# Side-chain changes in a nanobody directed at SarZ

The site on the bacterial HTH-type transcriptional regulator SarZ posed a problem of mixed chemistry. Along its helices and a connecting loop, methionine, leucine, valine and tyrosine lay among charged and amide side chains. A binder had to cover the nonpolar surface while leaving the neighbouring polar groups either paired or in water.

The target sequence was: MDQDYKTYMKLENQLCFKLYAASRMVTSTYTQFLKPLGLTYTQYIVFLVLWEKDGITVGQLCEKLYLDNGTITPIIKKMQSQGYLERVRSSNDDRIVIIYLTDEGKKLQEKVKDIPKLMNGCLELSDEKKVQLYDLLQDFLNSNDSKKNRRQL

The starting nanobody (VHH), of 121 residues, was: QVQLVESGGGVVQPGRSLRLSCAASGFTASILWMGWYRQAPGKQRELVARIRTSSGRTNYADSVKGRFTISRDNSKNTMYLQMNSLKPEDTAVYYCAAKGLLFWSTELDHWGQGTQVTVSS

Predicted structure:
Amino acid sequence: MDQDYKTYMKLENQLCFKLYAASRMVTSTYTQFLKPLGLTYTQYIVFLVLWEKDGITVGQLCEKLYLDNGTITPIIKKMQSQGYLERVRSSNDDRIVIIYLTDEGKKLQEKVKDIPKLMNGCLELSDEKKVQLYDLLQDFLNSNDSKKNRRQL
Amino acid sequence: QVQLVESGGGVVQPGRSLRLSCAASGFTASILWMGWYRQAPGKQRELVARIRTSSGRTNYADSVKGRFTISRDNSKNTMYLQMNSLKPEDTAVYYCAAKGLLFWSTELDHWGQGTQVTVSS
Repeated sequence: MDQDYKTYMKLENQLCFKLYAASRMVTSTYTQFLKPLGLTYTQYIVFLVLWEKDGITVGQLCEKLYLDNGTITPIIKKMQSQGYLERVRSSNDDRIVIIYLTDEGKKLQEKVKDIPKLMNGCLELSDEKKVQLYDLLQDFLNSNDSKKNRRQL
Repeated sequence: QVQLVESGGGVVQPGRSLRLSCAASGFTASILWMGWYRQAPGKQRELVARIRTSSGRTNYADSVKGRFTISRDNSKNTMYLQMNSLKPEDTAVYYCAAKGLLFWSTELDHWGQGTQVTVSS
């Protein structure tokens, strides 16, 4: 009876490890393309949010990225020091910080426009399996997000 | 390229039924979702029902749960919305929508032209 834990505690039986390993492989692949531009994967996903719509609060950014304030703030400070964005305190509430892209931050999107296609050449999964994976990951994220739901379709 | 064509709209009395159809063409096999949205005059477009192509799982707006049923016929690339117990507040233009896969990303939403549903005595 108590021996059952030794079986499911083997690494090969750990579903959580498969998620970790897959995530690491994906971010490592992005790093090949981002490092020559002086960017990390975490900076890249911040840019993805801001290229869609800047002028959002740090709190909104955290919600979209599934990251907390303590993780986001150093990333944003680094990006500001690189000249890609500005942090502006709200005139109505000093506790609210709003993020705007600079012209250089906006221009950077063109330099990385081919990354989605390059990723497709490096990571292999059939389109049918990608659709299944997308649905499963969306369900996982929705079920385990302790904050309000940001996915509205 | 990709085209979504709605049909089946019309004018009906409260409590009656309609069945909307959406014929899809130009799609590859890489569609993530198909769904129905609606827009009443002066209101924002809202999700009515969505179906995932991989699993067939459905989502419904609270206002239509138990009355509307979304389904899909893979053999004809057609999606349906069965609308029962229609109410005047269901009056809107109904849009067929789909979201596709491109590389490791989603592409832009594809929309039909819309079909009018009017529920009135």

Nothing was assayed, and all structures and effects on binding were predictions of a model. Residues are numbered sequentially along each chain, without an antibody numbering scheme. A script chose the changes, and each variant was built on the running best and compared with it.

In the starting complex, binder L32 in CDR1 lay against target V131 and Y134. In CDR2, R52 and R57 formed salt bridges with target D139, while S54 touched target Q132 and hydrogen-bonded to D135. CDR3 met the target through L101, F103, W104 and T106.

## W104H

For W104H, the predicted outcome was a loss of affinity. The CDR3 tryptophan had rested against target M119, N120, L123, L125 and K130 and hydrogen-bonded to the backbone of L123. With histidine, the binder could not be placed reliably. Histidine is aromatic and can donate a hydrogen bond, but its smaller, more polar ring probably could not cover the same nonpolar surface. The starting design was kept.

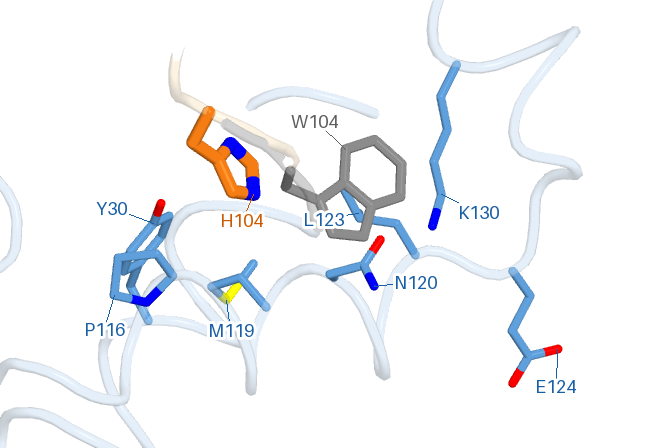
Binder change W104H, with the old side chain in gray, the new one in orange, and target residues including M119, N120, L123 and K130 in blue. The close-ups each come from a single predicted structure, whose polar contacts are dashed; the discussion ignores those that don't recur across predictions.

## W104D

The model suggested that W104D left affinity for the target lower than before. No dependable binding geometry emerged to replace the tryptophan's contacts. Although target K130 offered a positive charge nearby, a short carboxylate is costly to strip of water and was probably a poor match for the methionine and leucines of this patch. The change was discarded.

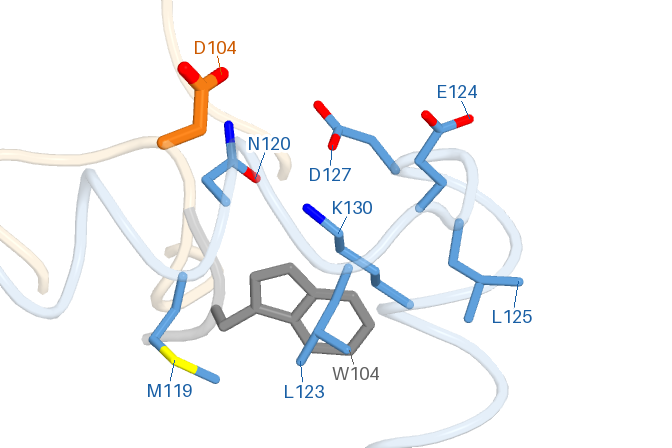
The W104D variant laid onto the earlier design's pose, with target residues including M119, L123, L125 and K130.

## W33F

With W33F on the binder, predicted affinity roughly matched that of the running best. Neither tryptophan nor phenylalanine at this CDR1 position made a persistent contact with the target, which plausibly explained why a smaller aromatic ring was tolerated here. The starting design remained the running best.

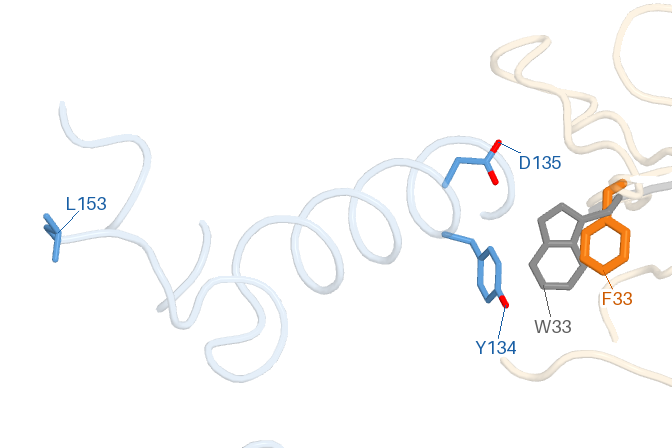
Binder change W33F, shown with target Y134, D135 and L153.

## F103G

The F103G variant's predicted affinity for the target increased greatly. The CDR3 phenylalanine had leaned on target K117 and N120, while its backbone hydrogen-bonded to target K130. Glycine gave up the packing but kept that bond. Next door, binder W104 exchanged its packing against target N120 for a hydrogen bond from its own backbone to that residue, and binder S54 lost its bond to target D135.

Glycine permits backbone angles that other residues disfavor, so it may have let the loop settle more comfortably around the tryptophan. Removal of an awkwardly placed ring was another possible cause. F103G was carried forward.

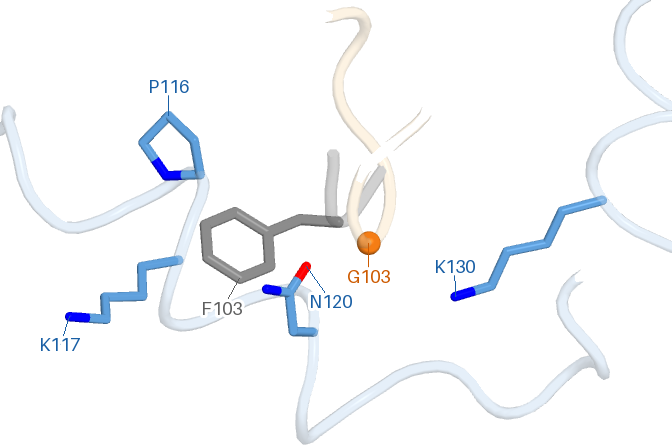
Binder change F103G beside target P116, K117, N120 and K130.

## W104T

For W104T, the predicted outcome was a large loss of affinity. Threonine still touched target L123, but lacked the tryptophan's packing against target M119, L125 and K130 and its hydrogen bonds to N120 and the L123 backbone. Binder G103 also lost its bond to target K130, and binder R52 its packing against target D135, although binder S54 regained its bond to that aspartate. A short, branched side chain apparently could not span the patch that the indole ring covered. The F103G design remained the running best.

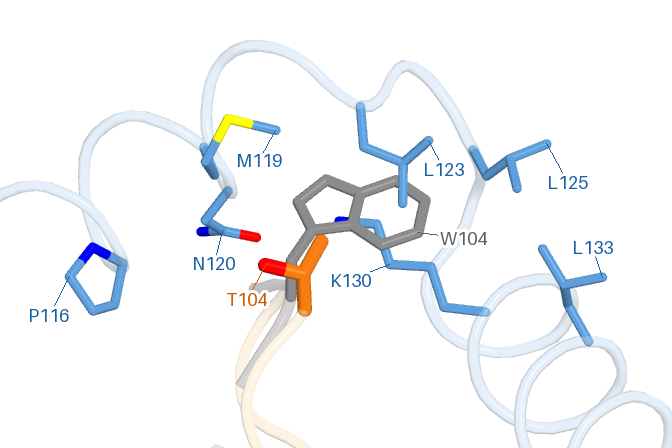
Binder change W104T among target residues including M119, N120, L123, L125 and K130.

## L102N, G103L and W104S

The model suggested that L102N, G103L and W104S together left affinity far lower than before. Binder L102 had only grazed target N120, whereas G103 had bonded to target K130 and W104 had covered the nonpolar patch. The variant had no trustworthy pose and was set aside. Loss of the tryptophan was a likely contributor, given the single changes at that position, but the effects could not be separated.

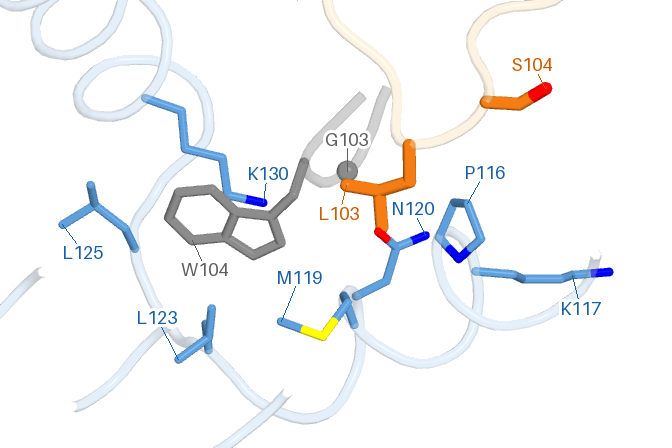
Binder changes W104S and G103L, with the variant laid onto the earlier design's pose near target residues including M119, N120, L123 and K130.

## R52Q

With R52Q on the binder, predicted affinity was about level with the running best. Glutamine preserved this CDR2 position's packing against target D135 but lost the salt bridge to D139. Meanwhile, binder S55 gained backbone and side-chain hydrogen bonds to target D135, and binder R57 added packing against target D139. These new contacts may have offset the missing charge pair. The change was not adopted.

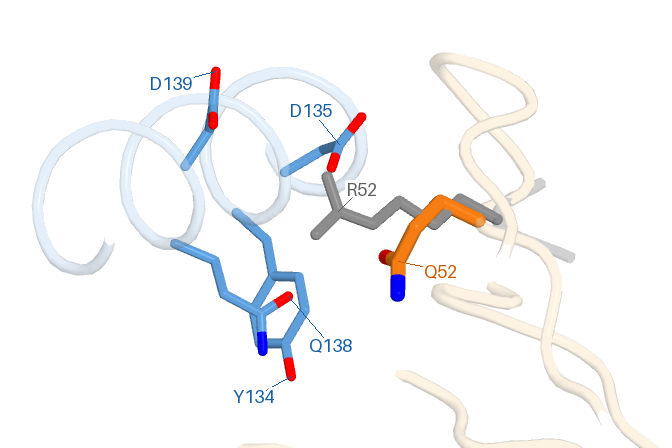
Binder change R52Q with target Y134, D135, Q138 and D139.

## S54I

The S54I variant's computed affinity for the target was essentially maintained. Isoleucine lay against target V131 and Q132, as serine had, and binder R52 gained a salt bridge with target D135. The larger nonpolar side chain reached no new partner, suggesting that this CDR2 position had room for some bulk but little use for it. Serine was kept.

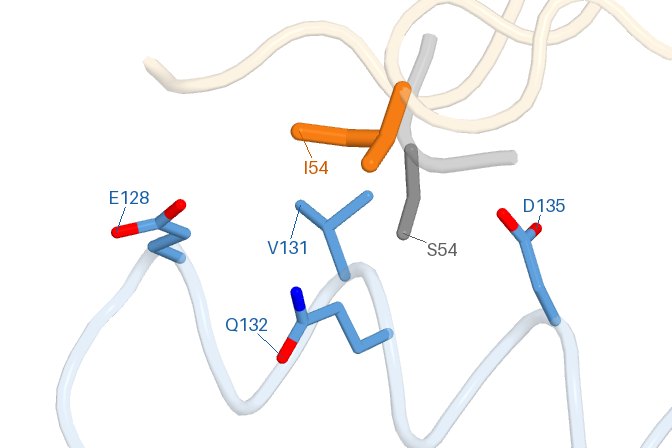
Binder change S54I with target E128, V131, Q132 and D135.

## R52N, R57Q and G103R

For R52N, R57Q and G103R combined, the predicted outcome was a large loss of affinity. The CDR2 arginines had paired with target D139, and the glycine backbone had bonded to target K130. No reliable complex was obtained for the variant. Removing both positive charges opposite the target's aspartates may have been costly, as may placing a long, positive side chain near its lysines. Neither explanation was isolated, and the running best stood.

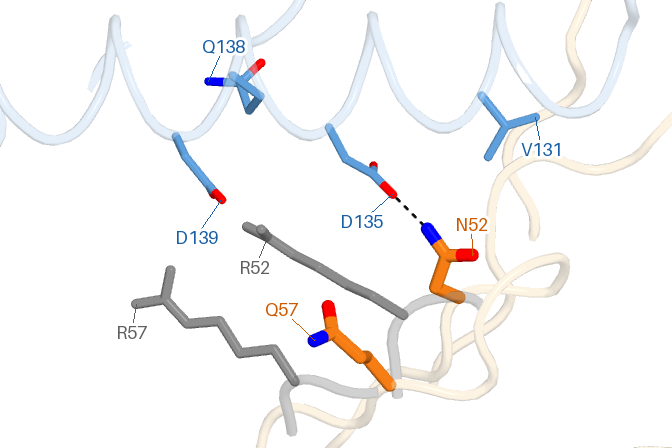
Binder changes R52N and R57Q with target V131, D135, Q138 and D139.

## A29S

The model suggested that A29S left affinity for the target higher than before. Neither alanine nor serine at this CDR1 position touched the target consistently, so the contacts did not explain the gain. An effect of the hydroxyl on loop shape or hydration was possible but speculative. A29S joined F103G in the running best.

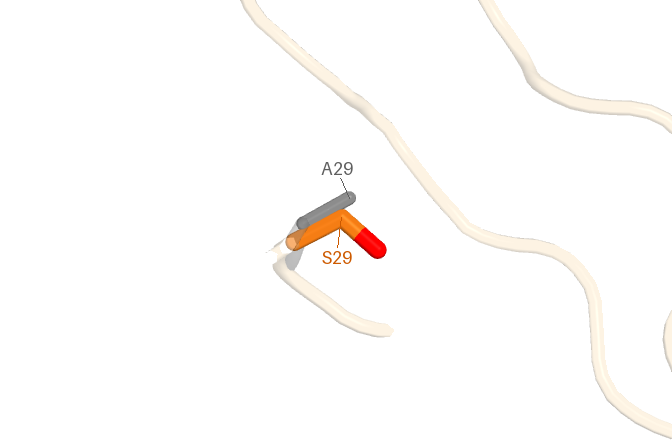
Binder change A29S, with no target residue close enough to be drawn.

## T106L

With T106L on the binder, predicted affinity fell far below that of the running best. Both threonine and leucine at this CDR3 position sat against target Y134, and binder W104 even recovered a contact with target M119 that had lapsed in the running best. The contacts thus offered no clear cause. Leucine is larger and lacks threonine's hydroxyl and branching next to the backbone, any of which might have mattered to the loop's fit. Threonine was retained.

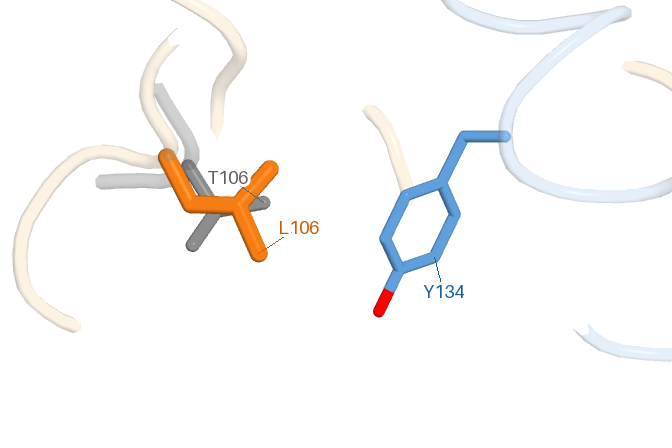
Binder change T106L beside target Y134.

## L32I, R57N and W104G

The predicted affinity of the variant carrying L32I, R57N and W104G decreased sharply. Binder L32 had packed against target V131 and Y134, R57 had paired with target D139, and W104 had engaged target N120, L123, L125 and K130. The variant's position on the target was too uncertain to assign contacts. Removing the indole altogether probably contributed, although the other changes could not be judged individually. None was carried forward.

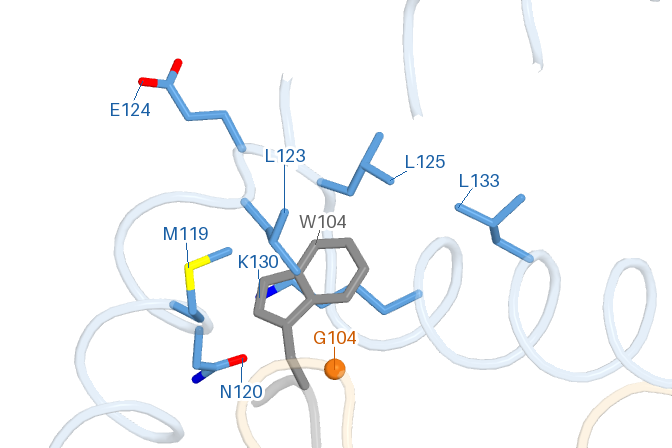
Binder change W104G among target residues including M119, N120, L123, L125 and K130.

## R52K, S54R and L101V

For R52K, S54R and L101V together, the predicted outcome was a large loss of affinity. Binder R52 had engaged target D135 and D139, S54 had brushed target V131, Q132 and D135, and L101 had rested on target K130 and V131. The model found no convincing arrangement for the variant.

Lysine keeps arginine's charge but alters its reach and bonding geometry, valine shortens a nonpolar contact, and the new arginine might have crowded its neighbours. Whichever mattered, extra positive charge near an acidic surface did not rescue this combination, and it was dropped.

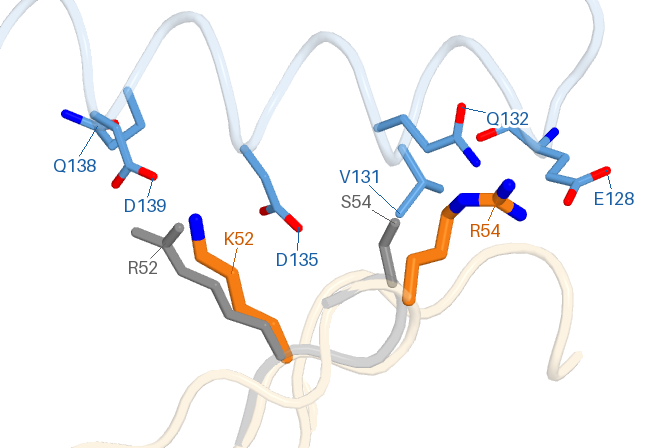
Binder changes R52K and S54R, with the variant laid onto the earlier design's pose near target residues including V131, Q132, D135 and D139.

## L108P

The model suggested that L108P left affinity far lower than before. This CDR3 leucine had no lasting contact with the target, yet with proline the binder could no longer be positioned with confidence. Proline restricts the backbone and removes its amide hydrogen, so it may have distorted the loop that presented binder W104. Leucine was kept.

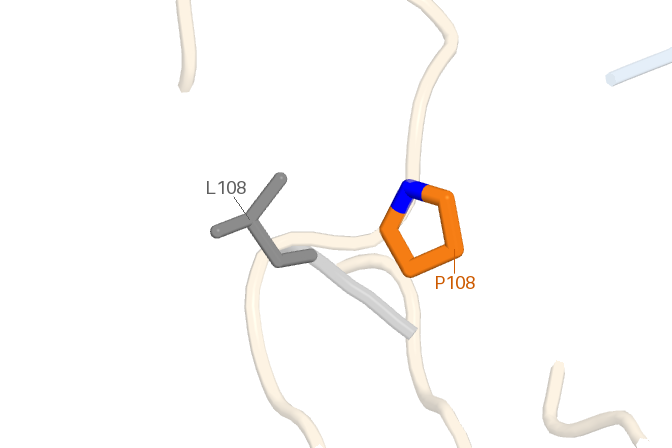
Binder change L108P, with no target residue near enough to be shown.

## S54A, R57M and S105V

With S54A, R57M and S105V on the binder, predicted affinity increased relative to the running best. Alanine kept serine's glancing contact with target V131, Q132 and D135. Methionine gave up the salt bridge to target D139 and found no steady partner, while valine in CDR3 packed against target P116, which serine had only skimmed. Elsewhere, binder R52 gained a salt bridge with target D135, binder W104 regained target M119, and binder G103 lost its bond to target K130.

Better nonpolar packing and a more fully engaged R52 may have outweighed the lost polar contacts, but no single change could be credited. All three were carried forward.

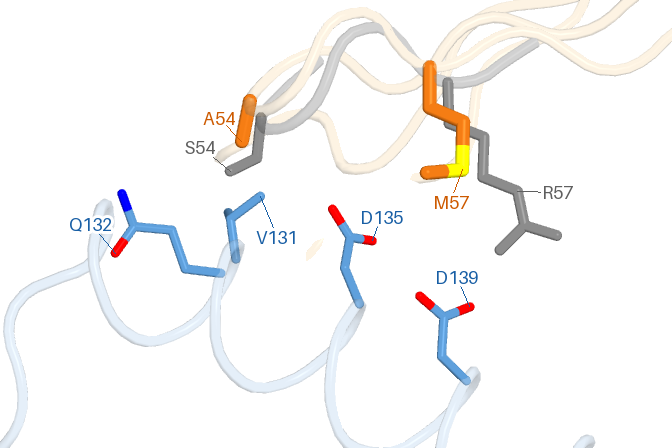
Binder changes S54A and R57M with target V131, Q132, D135 and D139.

## The design with A29S, S54A, R57M, F103G and S105V

The best design overall combined these five changes. Its predicted affinity was far higher than that of the starting nanobody, and its interface was modelled with confidence.

Its sequence was: QVQLVESGGGVVQPGRSLRLSCAASGFTSSILWMGWYRQAPGKQRELVARIRTASGMTNYADSVKGRFTISRDNSKNTMYLQMNSLKPEDTAVYYCAAKGLLGWVTELDHWGQGTQVTVSS

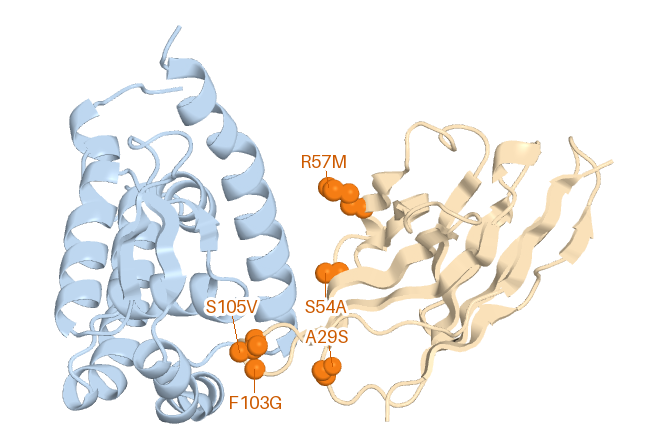
The whole final complex, with the target in pale blue, the binder in pale orange and the side chains that differ from the start as orange spheres.

The predictions favored tryptophan at binder position 104, where it covered target M119, L123, L125 and K130 and hydrogen-bonded to N120 and the L123 backbone. They preferred glycine to phenylalanine at binder position 103, and threonine to leucine at 106, against target Y134. Further nonpolar packing came from binder L32 on target V131 and Y134, binder L101 on target K130 and V131, and binder V105 on target P116, although none of these was varied alone.

Opposite target D135 and D139, the predictions supported arginine at binder position 52, with glutamine about as good while binder R57 was present. The best design managed without a charge at 57. Binder position 54 accommodated serine, alanine or isoleucine, and serine was preferred to alanine at 29, away from the interface. The predictions argued against smaller or more polar replacements for binder W104, leucine at 106 and proline at 108, and, less certainly, against removing both CDR2 arginines at once.